The target is a tetratricopeptide repeat protein from uncultured *Alistipes*, possibly shown here as a single domain. Repeats of this family stack pairs of helices into scaffolds that often bind other proteins. All structures and binding effects described here were computed, not measured, and experiments might show something different.

Target sequence: MKVLYTALLALLLFPSCRRQSGDIDSFLHNAESLMNEHPEDALSIIRHIDRRKIYSSASEARYALLYSQALDKNYVDVTSDSLTAVAVNYYDRHGTKHERAMAHYYQGRVFSNAGNFDAAIRSYSLAEDAASGTDDYYLLGLINNAVGNLHFEQYDLDEALQRDQQAASFFHRAQSPYNEALAYIGVGTVYSLKGDNEQMEIVYNKAIEIYKELIKYCPYMKI

The site lay mostly on the target's helices, with a few loop residues at its edges. It mixed greasy and aromatic side chains (Phe152, Phe171, Leu182, Ile185, Leu193, Tyr204, Ile208) with acidic ones (Asp77, Glu153, Asp164, Glu201). The binder was an 82-residue minibinder.

Starting design: MPEFKVKIVYDPERDVIRYFLFSEDGRLVIAFEISGDEVTPEALLEMLEEGEDALPGAVPISYEEAYELFKAFRRGLGREIN

The two are predicted to dock like this:
Amino acid sequence: MKVLYTALLALLLFPSCRRQSGDIDSFLHNAESLMNEHPEDALSIIRHIDRRKIYSSASEARYALLYSQALDKNYVDVTSDSLTAVAVNYYDRHGTKHERAMAHYYQGRVFSNAGNFDAAIRSYSLAEDAASGTDDYYLLGLINNAVGNLHFEQYDLDEALQRDQQAASFFHRAQSPYNEALAYIGVGTVYSLKGDNEQMEIVYNKAIEIYKELIKYCPYMKI
Amino acid sequence: MPEFKVKIVYDPERDVIRYFLFSEDGRLVIAFEISGDEVTPEALLEMLEEGEDALPGAVPISYEEAYELFKAFRRGLGREIN
Repeated sequence: MKVLYTALLALLLFPSCRRQSGDIDSFLHNAESLMNEHPEDALSIIRHIDRRKIYSSASEARYALLYSQALDKNYVDVTSDSLTAVAVNYYDRHGTKHERAMAHYYQGRVFSNAGNFDAAIRSYSLAEDAASGTDDYYLLGLINNAVGNLHFEQYDLDEALQRDQQAASFFHRAQSPYNEALAYIGVGTVYSLKGDNEQMEIVYNKAIEIYKELIKYCPYMKI
Repeated sequence: MPEFKVKIVYDPERDVIRYFLFSEDGRLVIAFEISGDEVTPEALLEMLEEGEDALPGAVPISYEEAYELFKAFRRGLGREIN
């Protein structure tokens, strides 16, 4: 919040300062550093970037990926893959495993928003393939949760159960107890629809105990 | 196939509709409101407490209708996993 916020404000206060192509990579870096804790600020930075001044394919792909991520984290339900396709096309050829997995994951999110479940499943499968060789347990949790939800939408309770349990396991390994609890709630919804109220209560109680512990140690979880 | 009951409550102050879904034996299985907002831990715990008092007057629904309510509930959870 501190130095980065001040630096951004100073740029806005000196109108004779002109954006250069090198400044694009600085703004993308700043947006990335804010993405998890301040996604509204990350989106604001990216929205003020003049795309016409992005001259390298690498910077355009980075812009496309971070913009897609920021939109999703701010609950903007984009249904066109025009942005994610730029990231996927570049990172399939030039990206790390993590960059490829991220690009395909957010493309799956766009297809999910559009109700195109066949395309979404395919995108998530490509994301999972890329992420399986990494230690990014948080992203693997997100992918499994998303796949579980699509199977649930299609009445495939057995696959939804398996994927929700995998998501809970990955979020646990990622030390993300908030999302771990949400994944357990997902597991409980499947047990309820299968008529297994005993397993439903077991997993719901796991989620409740996690939330009670978070409230004790983090006053910001009250909101 | 399991059987479900639903209690629908309108809150005129917040202009929201709340859904409380119960198994046939009276256990609360989901609780949510249709507002497009997140399902926070505090909101979930609050709805669970309210739902324990909502069973009187709950009416049977079909399995297919209950499934659609579970879908709506899970879409809210999915927005929170971010």

In the starting model, the binder's second helix supplied most of the contacts. Its Tyr67, Phe70 and Lys71 lay against the target's Phe152, while its Arg74 formed a salt bridge with the target's Asp164. Just beyond that helix, the binder's Ile81 sat among the target's Asn145, Phe171, Asn179 and Leu182. The binder's first helix placed Leu44 on the target's Ile185, and Leu45 and Leu48 on its Ile208. Arg27 and Val29 reached the target's stretch from Ser192 to Tyr204.

The first mutant carried I8V + V29S, both on strands. It was predicted to be tolerated, with no real change in binding, and was not carried forward. Residue 8 made no lasting contact with the target in either form. Val29 had rested on the target's Ser192 and Met200; Ser29 hydrogen-bonded to Ser192 instead. The backbone bond from residue 29 to the target's Tyr204 survived, which may be why the smaller, polar side chain cost little.

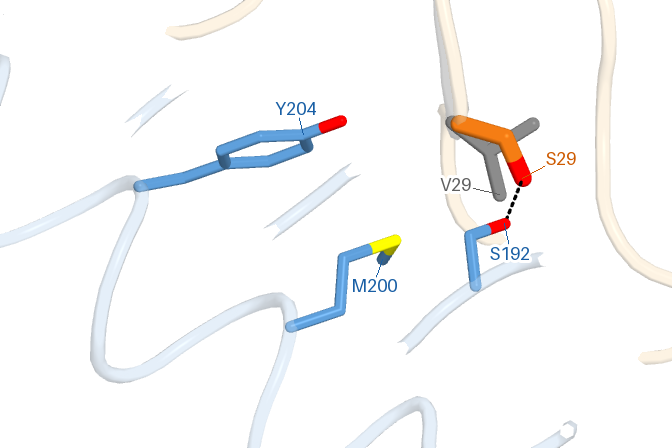
Close-up of V29S, with the old side chain gray, the new one orange, and the target's Ser192, Met200 and Tyr204 blue. In every panel, a dashed line is a polar contact in that particular model; the description keeps to bonds found in a majority of the models.

Next came F73M + R75K on the second helix. This mutant was expected neither to help nor to hurt, so the best design so far stayed as it was. Phe73 had lain against the target's Ile185 and Thr189, which Met73 only grazed. Arg75 had formed a salt bridge with the target's Glu153, and Lys75 made no lasting contact. Met is still greasy, which perhaps softened the first loss.

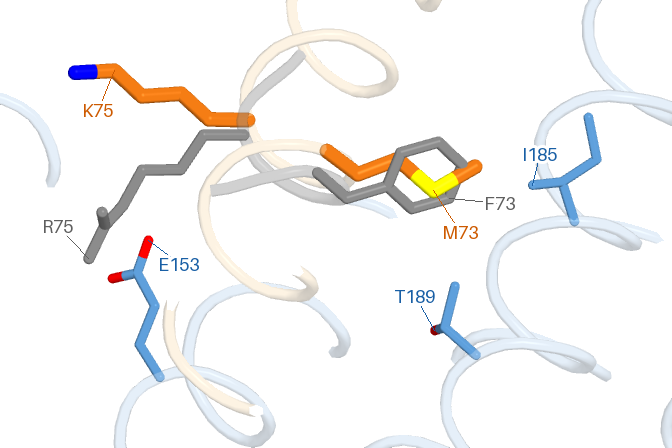
Close-up of F73M and R75K, with the target's Glu153, Ile185 and Thr189.

L44T + L45F changed two neighbors on the first helix. The mutant was a far poorer predicted binder and was dropped. Leu44 had touched the target's Ile185, a contact Thr44 did not keep. Phe45 reached Ile185, Tyr204 and Ile208, more than Leu45 had, yet the whole binder settled differently and its Pro2 moved from the target's Leu193 to Tyr155. The smaller, more polar Thr may have weakened a greasy anchor, but the two mutations were not separated.

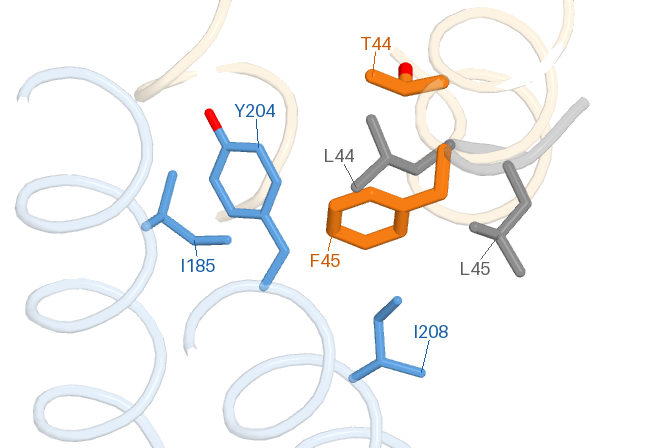
Close-up of L44T and L45F, with the old binder laid onto the new pose and the target's Ile185, Tyr204 and Ile208 drawn.

T40S + A43P fell just before the first helix, Thr40 on a strand and Ala43 in a loop. Binding was predicted to improve plainly, and both mutations were carried forward. Neither position touched the target before or after. The one new contact was made by the binder's Leu44, which now also lay against the target's Tyr204. The contacts explain little of the gain, and it cannot be assigned to either mutation.

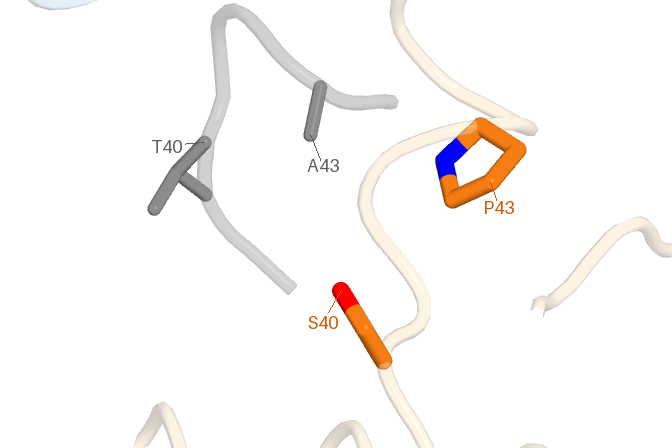
Close-up of T40S and A43P, with the old binder laid onto the new pose and no target residue near enough to be drawn.

On this new best design, F73M returned, now as F73M + G78V. The modelled interface neither improved nor deteriorated noticeably, and the mutant was set aside. Met73 again only grazed the target's Ile185. Gly78 had skimmed Asn145 and Asn149; Val78 lay firmly against Asn149, probably because it has a side chain to offer. Against that, the binder's Arg79 and Asn82 each lost a hydrogen bond to the target's backbone.

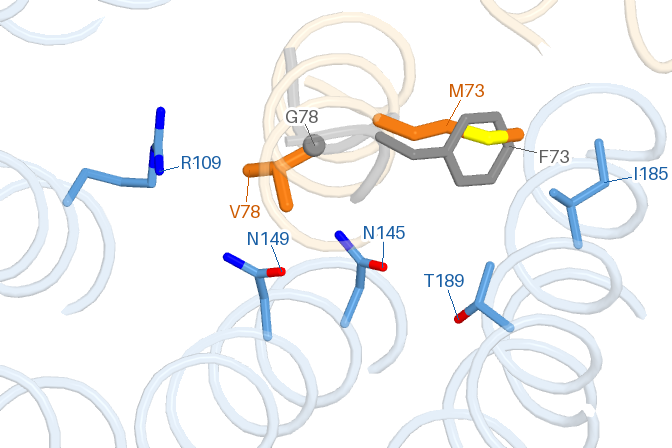
Close-up of F73M and G78V, with the target's Arg109, Asn145, Asn149, Ile185 and Thr189.

L48D + E80L put a charge on the first helix and removed one from the second. The mutant was predicted to be tolerated, with no clear gain, and was not kept. Leu48 had rested on the target's Tyr204 and Ile208, and Asp48 touched nothing lastingly. Glu80 gave up its hydrogen bond to the target's Tyr178, while Leu80 lay against Leu182, a greasy contact that may have offset part of the loss.

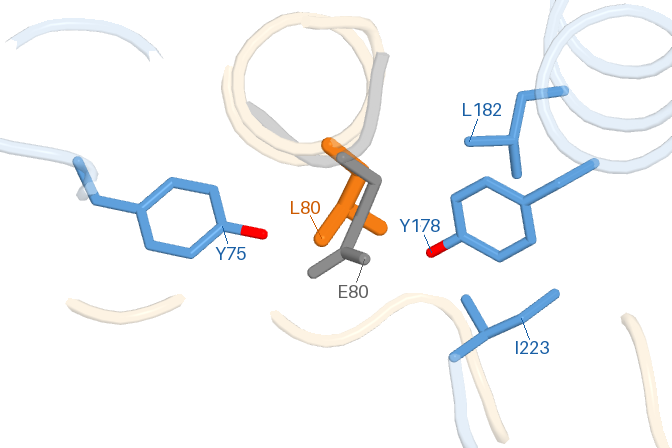
Close-up of E80L, with the target's Tyr75, Tyr178, Leu182 and Ile223.

K71M + R79N removed two positive charges from the second helix. Predicted binding held about level, and the best design so far was unchanged. Met71 stayed against the target's Phe152, Glu153 and Tyr155 but lost Lys71's hydrogen bonds to Glu153 and Tyr155. Asn79 lost the salt bridge with the target's Asp77, though its backbone now bonded to Tyr75. The packing that remained at both positions may have limited the damage.

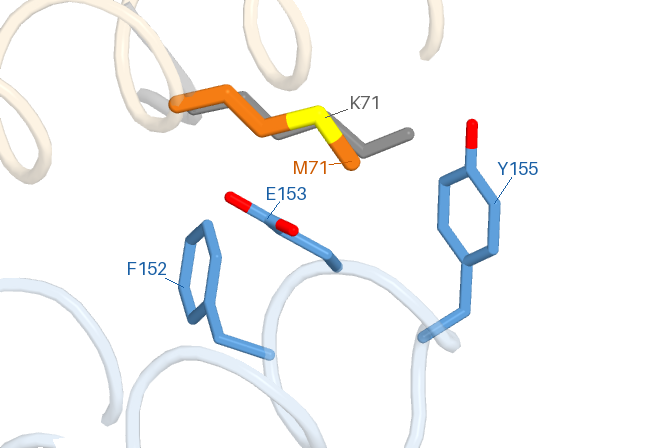
Close-up of K71M, with the target's Phe152, Glu153 and Tyr155.

S23Y + V29Y placed two large aromatics on neighboring strands. The mutant was predicted to be strongly damaging and was rejected. Tyr23 gained a hydrogen bond to the target's Asn197 and lay against Met200, and Tyr29 kept all of Val29's contacts. Elsewhere, the binder's Arg27 lost its hold on the backbone of Asn197 and its packing against Glu201. The added bulk may have pushed those contacts aside, though which tyrosine was responsible is unknown.

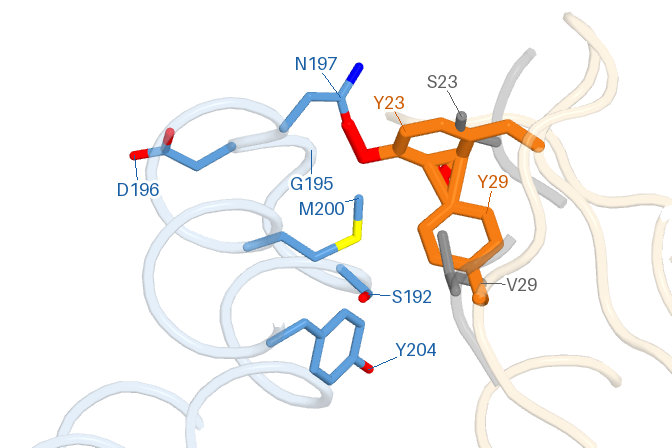
Close-up of S23Y and V29Y, with the target's Ser192, Gly195, Asp196, Asn197, Met200 and Tyr204.

E50Q + R74K changed one residue on each helix. It was expected to hurt binding badly and went no further. Residue 50 made no lasting contact in either form. Arg74 had bonded to the target's Asn149, Thr189 and the backbone of Gly186, and paired with Asp164; Lys74 kept only the bond to Asn149. The binder also shifted on the target. Lys has the same charge as Arg, so charge alone was probably not enough here.

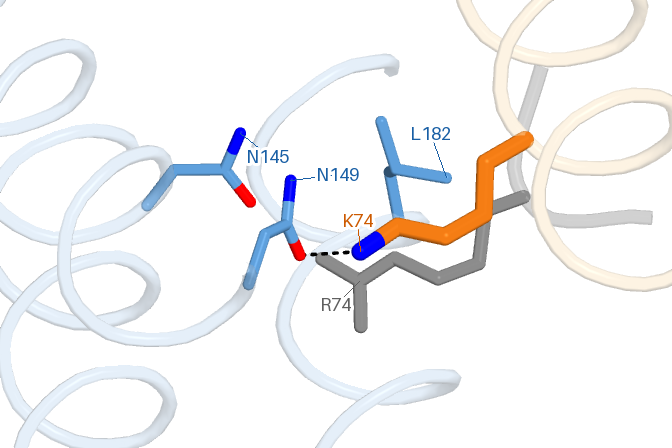
Close-up of R74K, with the old binder laid onto the new pose and the target's Asn145, Asn149 and Leu182 drawn.

E49D + L77I were both conservative swaps. Predicted binding was essentially unchanged, and the mutant was not adopted. Glu49 had lain against the target's Lys212, and Asp49 formed a salt bridge with it. Ile77 kept Leu77's contacts with the target's Leu182 and Ile185, as might be expected of a side chain equal in size and greasiness.

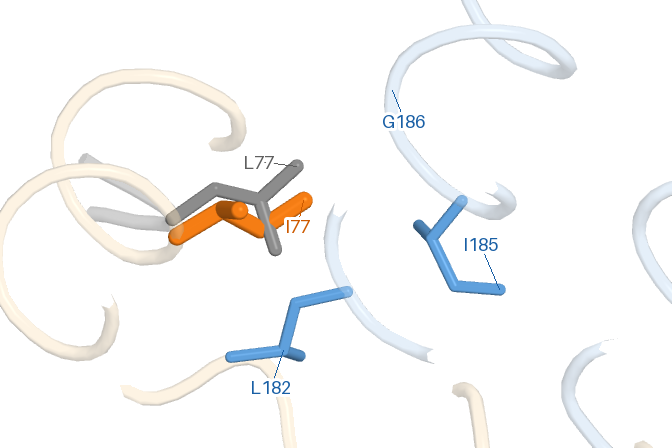
Close-up of L77I, with the target's Leu182, Ile185 and Gly186.

L48D appeared again in L48D + I81L. This time the mutant was a far poorer predicted binder, and it was discarded. Asp48 again lost the contacts with Tyr204 and Ile208. Ile81 had sat among the target's Asn145, Phe171, Asn179 and Leu182; Leu81 left all four for Tyr178 and Leu214, and the binder shifted. Because L48D had been tolerated alongside E80L, the loss of Ile81's contacts is the likelier cause, though the pair was not split.

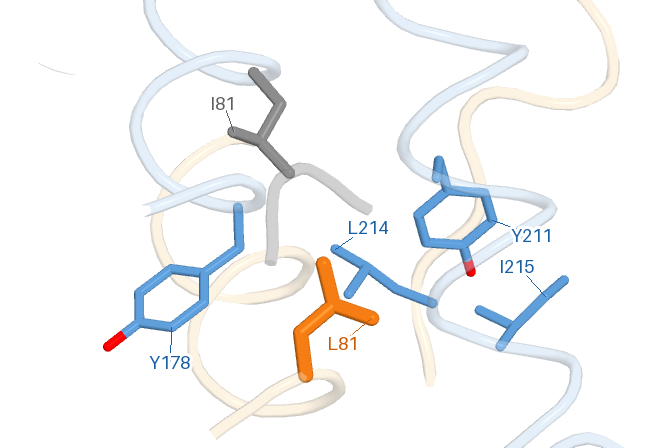
Close-up of I81L, with the old binder laid onto the new pose and the target's Tyr178, Tyr211, Leu214 and Ile215 drawn.

D25E + Y63W paired a loop change with an aromatic swap on the second helix. Binding was predicted to be impaired, plainly though not drastically, so the mutant was left behind. Asp25 had only skimmed the target's Asn197, and Glu25 made no lasting contact. Tyr63 had both packed against the target's Leu193 and hydrogen-bonded to its backbone; Trp63 kept the packing alone. That lost bond may have contributed, but the binder's Pro2 and Arg27 also lost contacts.

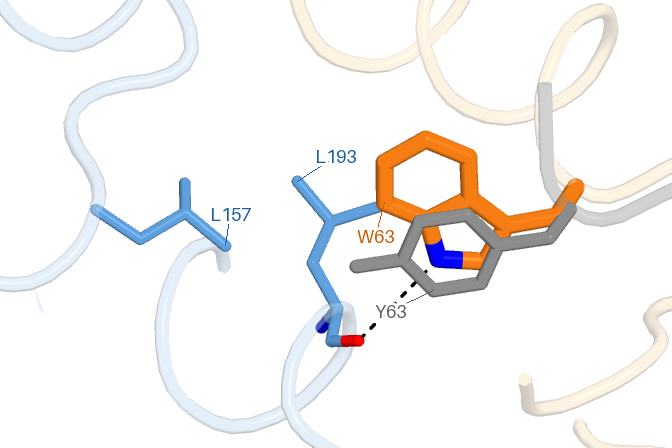
Close-up of Y63W, with the target's Leu157 and Leu193.

L48I + E80R followed. It was predicted to be tolerated, leaving the best design so far in place. Ile48 kept Leu48's contacts with the target's Tyr204 and Ile208, as its similar size and greasiness would suggest. Arg80 lost Glu80's hydrogen bond to Tyr178 and only brushed that residue, Asn179 and Leu182. The binder's Leu77 also drew away from Leu182.

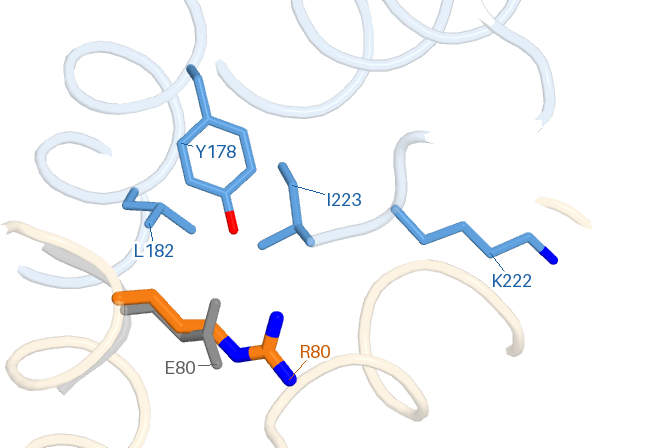
Close-up of E80R, with the target's Tyr178, Leu182, Lys222 and Ile223.

L48R + R74A moved an arginine's charge from one helix to the other, in effect. The modelled interface deteriorated sharply, and the mutant was abandoned. Arg48 merely grazed the target's Asn197 and Met200. Ala74 lost every hydrogen bond of Arg74 and its salt bridge with Asp164, and the binder shifted again. The small, uncharged Ala could not replace those polar contacts, a likely reason for the drop, although L48R may have added to it.

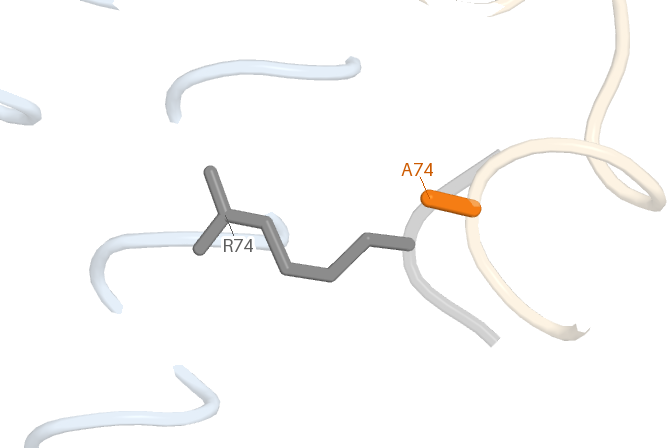
Close-up of R74A, with the old binder laid onto the new pose and no target residue near enough to be drawn.

R75K came back in R75K + L77V. The mutant was expected to make little difference and was not carried forward. Lys75 again lost the salt bridge with the target's Glu153, and the binder's Lys71 lost its bond to that residue's backbone. Val77 kept Leu182 but not Ile185, perhaps because its side chain is shorter than Leu's.

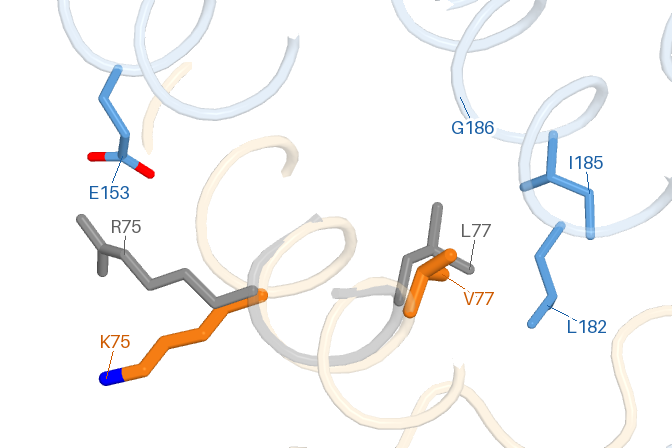
Close-up of R75K and L77V, with the target's Glu153, Leu182, Ile185 and Gly186.

R74N + I81S changed both the arginine and the isoleucine near the end of the second helix. This was a far poorer predicted binder, and it was dropped. Asn74 only brushed the target's Asn149 and Leu182, without the salt bridge to Asp164. Ser81 hydrogen-bonded to Asn179 but lost Ile81's packing, and the binder shifted. Losing charge at one position and greasy surface at the other may both have counted; the pair does not say how much each did.

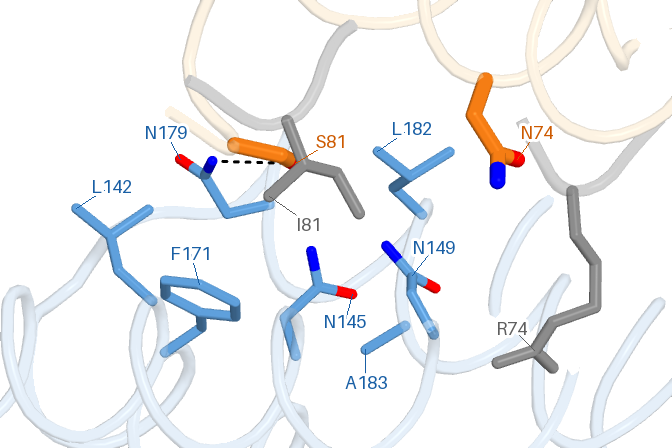
Close-up of R74N and I81S, with the target's Leu142, Asn145, Asn149, Phe171, Asn179, Leu182 and Ala183.

E42L + F70T swapped a loop acid for a greasy residue and a helix aromatic for a small polar one. The mutant was a plainly better predicted binder and became the best design so far. Leu42 made no lasting contact, where Glu42 had skimmed the target's Met221, Lys222 and Ile223. Thr70 kept Phe70's contacts with Phe152, Thr189 and Leu193 but left Ser192. Nearby, the binder's Pro43 now touched Lys222, and Leu44 exchanged Tyr204 for Ala207 and Ile208. These contacts may have helped, but neither mutation can be credited alone.

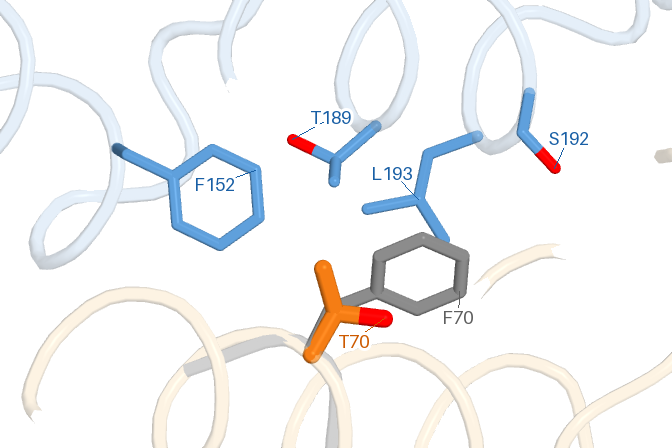
Close-up of F70T, with the target's Phe152, Thr189, Ser192 and Leu193.

G78L + E80L added two greasy side chains to the second helix of that design. Predicted binding stayed about the same, so neither was kept. Leu78 lay against the target's Arg109 and Ala146, and its backbone bonded to Arg109. Leu80 lost Glu80's hydrogen bond to Tyr178 and only grazed its surroundings, which may have offset the new contacts.

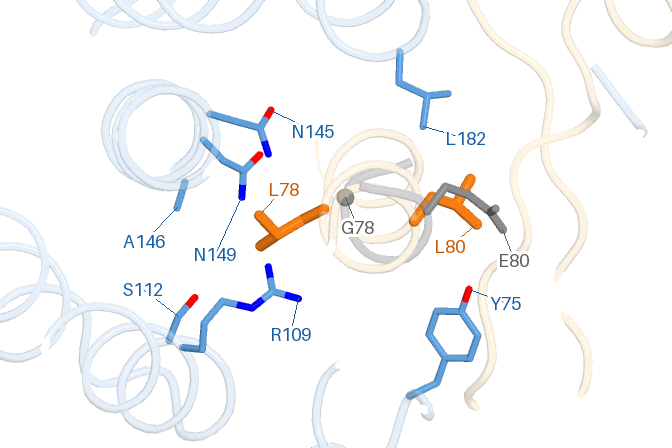
Close-up of G78L and E80L, with the target's Tyr75, Arg109, Ser112, Asn145, Ala146, Asn149 and Leu182.

The best design overall was therefore the start plus T40S + A43P + E42L + F70T, and it was predicted to bind far better than the start.

Best design: MPEFKVKIVYDPERDVIRYFLFSEDGRLVIAFEISGDEVSPLPLLEMLEEGEDALPGAVPISYEEAYELTKAFRRGLGREIN

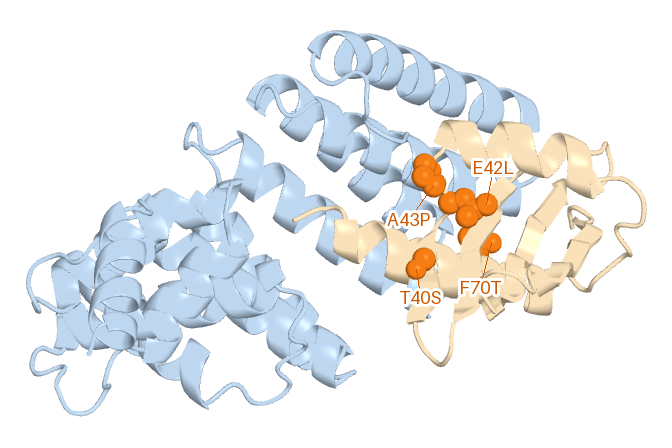
The whole final complex, with the target pale blue, the binder pale orange, and the side chains that differ from the start shown as orange spheres.

For this target, the predictions favor keeping an arginine at binder position 74, facing the target's Asp164, Asn149 and Gly186. Lys, Ala and Asn there all came with large predicted losses, each alongside a second mutation. They also favor Ile at position 81, among the target's Asn145, Phe171, Asn179 and Leu182; Leu and Ser both went with large losses, again in pairs. Tyr63, which both packs against and bonds to the target's Leu193, looks worth keeping over Trp, with less certainty.

On the first helix, a greasy residue at 44 suits the target's Ile185, Ala207 and Ile208, though the case against Thr rests on one double mutant. Position 48 looks more forgiving, since Ile and Asp each appeared in tolerated mutants. Position 29 accepted Ser, but two added tyrosines at 23 and 29 together are best avoided. Across the second helix, positions 71, 73, 75, 77, 78, 79 and 80 all took changes without a clear predicted cost, so they are reasonable places to adjust other properties. Thr70 and Leu42 are favored as a pair, as are Ser40 and Pro43.

One pattern may help in judging new designs. In every mutant with poorer predicted binding, the binder's Arg27 lost some of its contact with the target's Asn197 or Glu201, whether as cause or consequence. Tyr67, Glu68 and Asn82 also touch the target but were never changed, so their importance remains untested.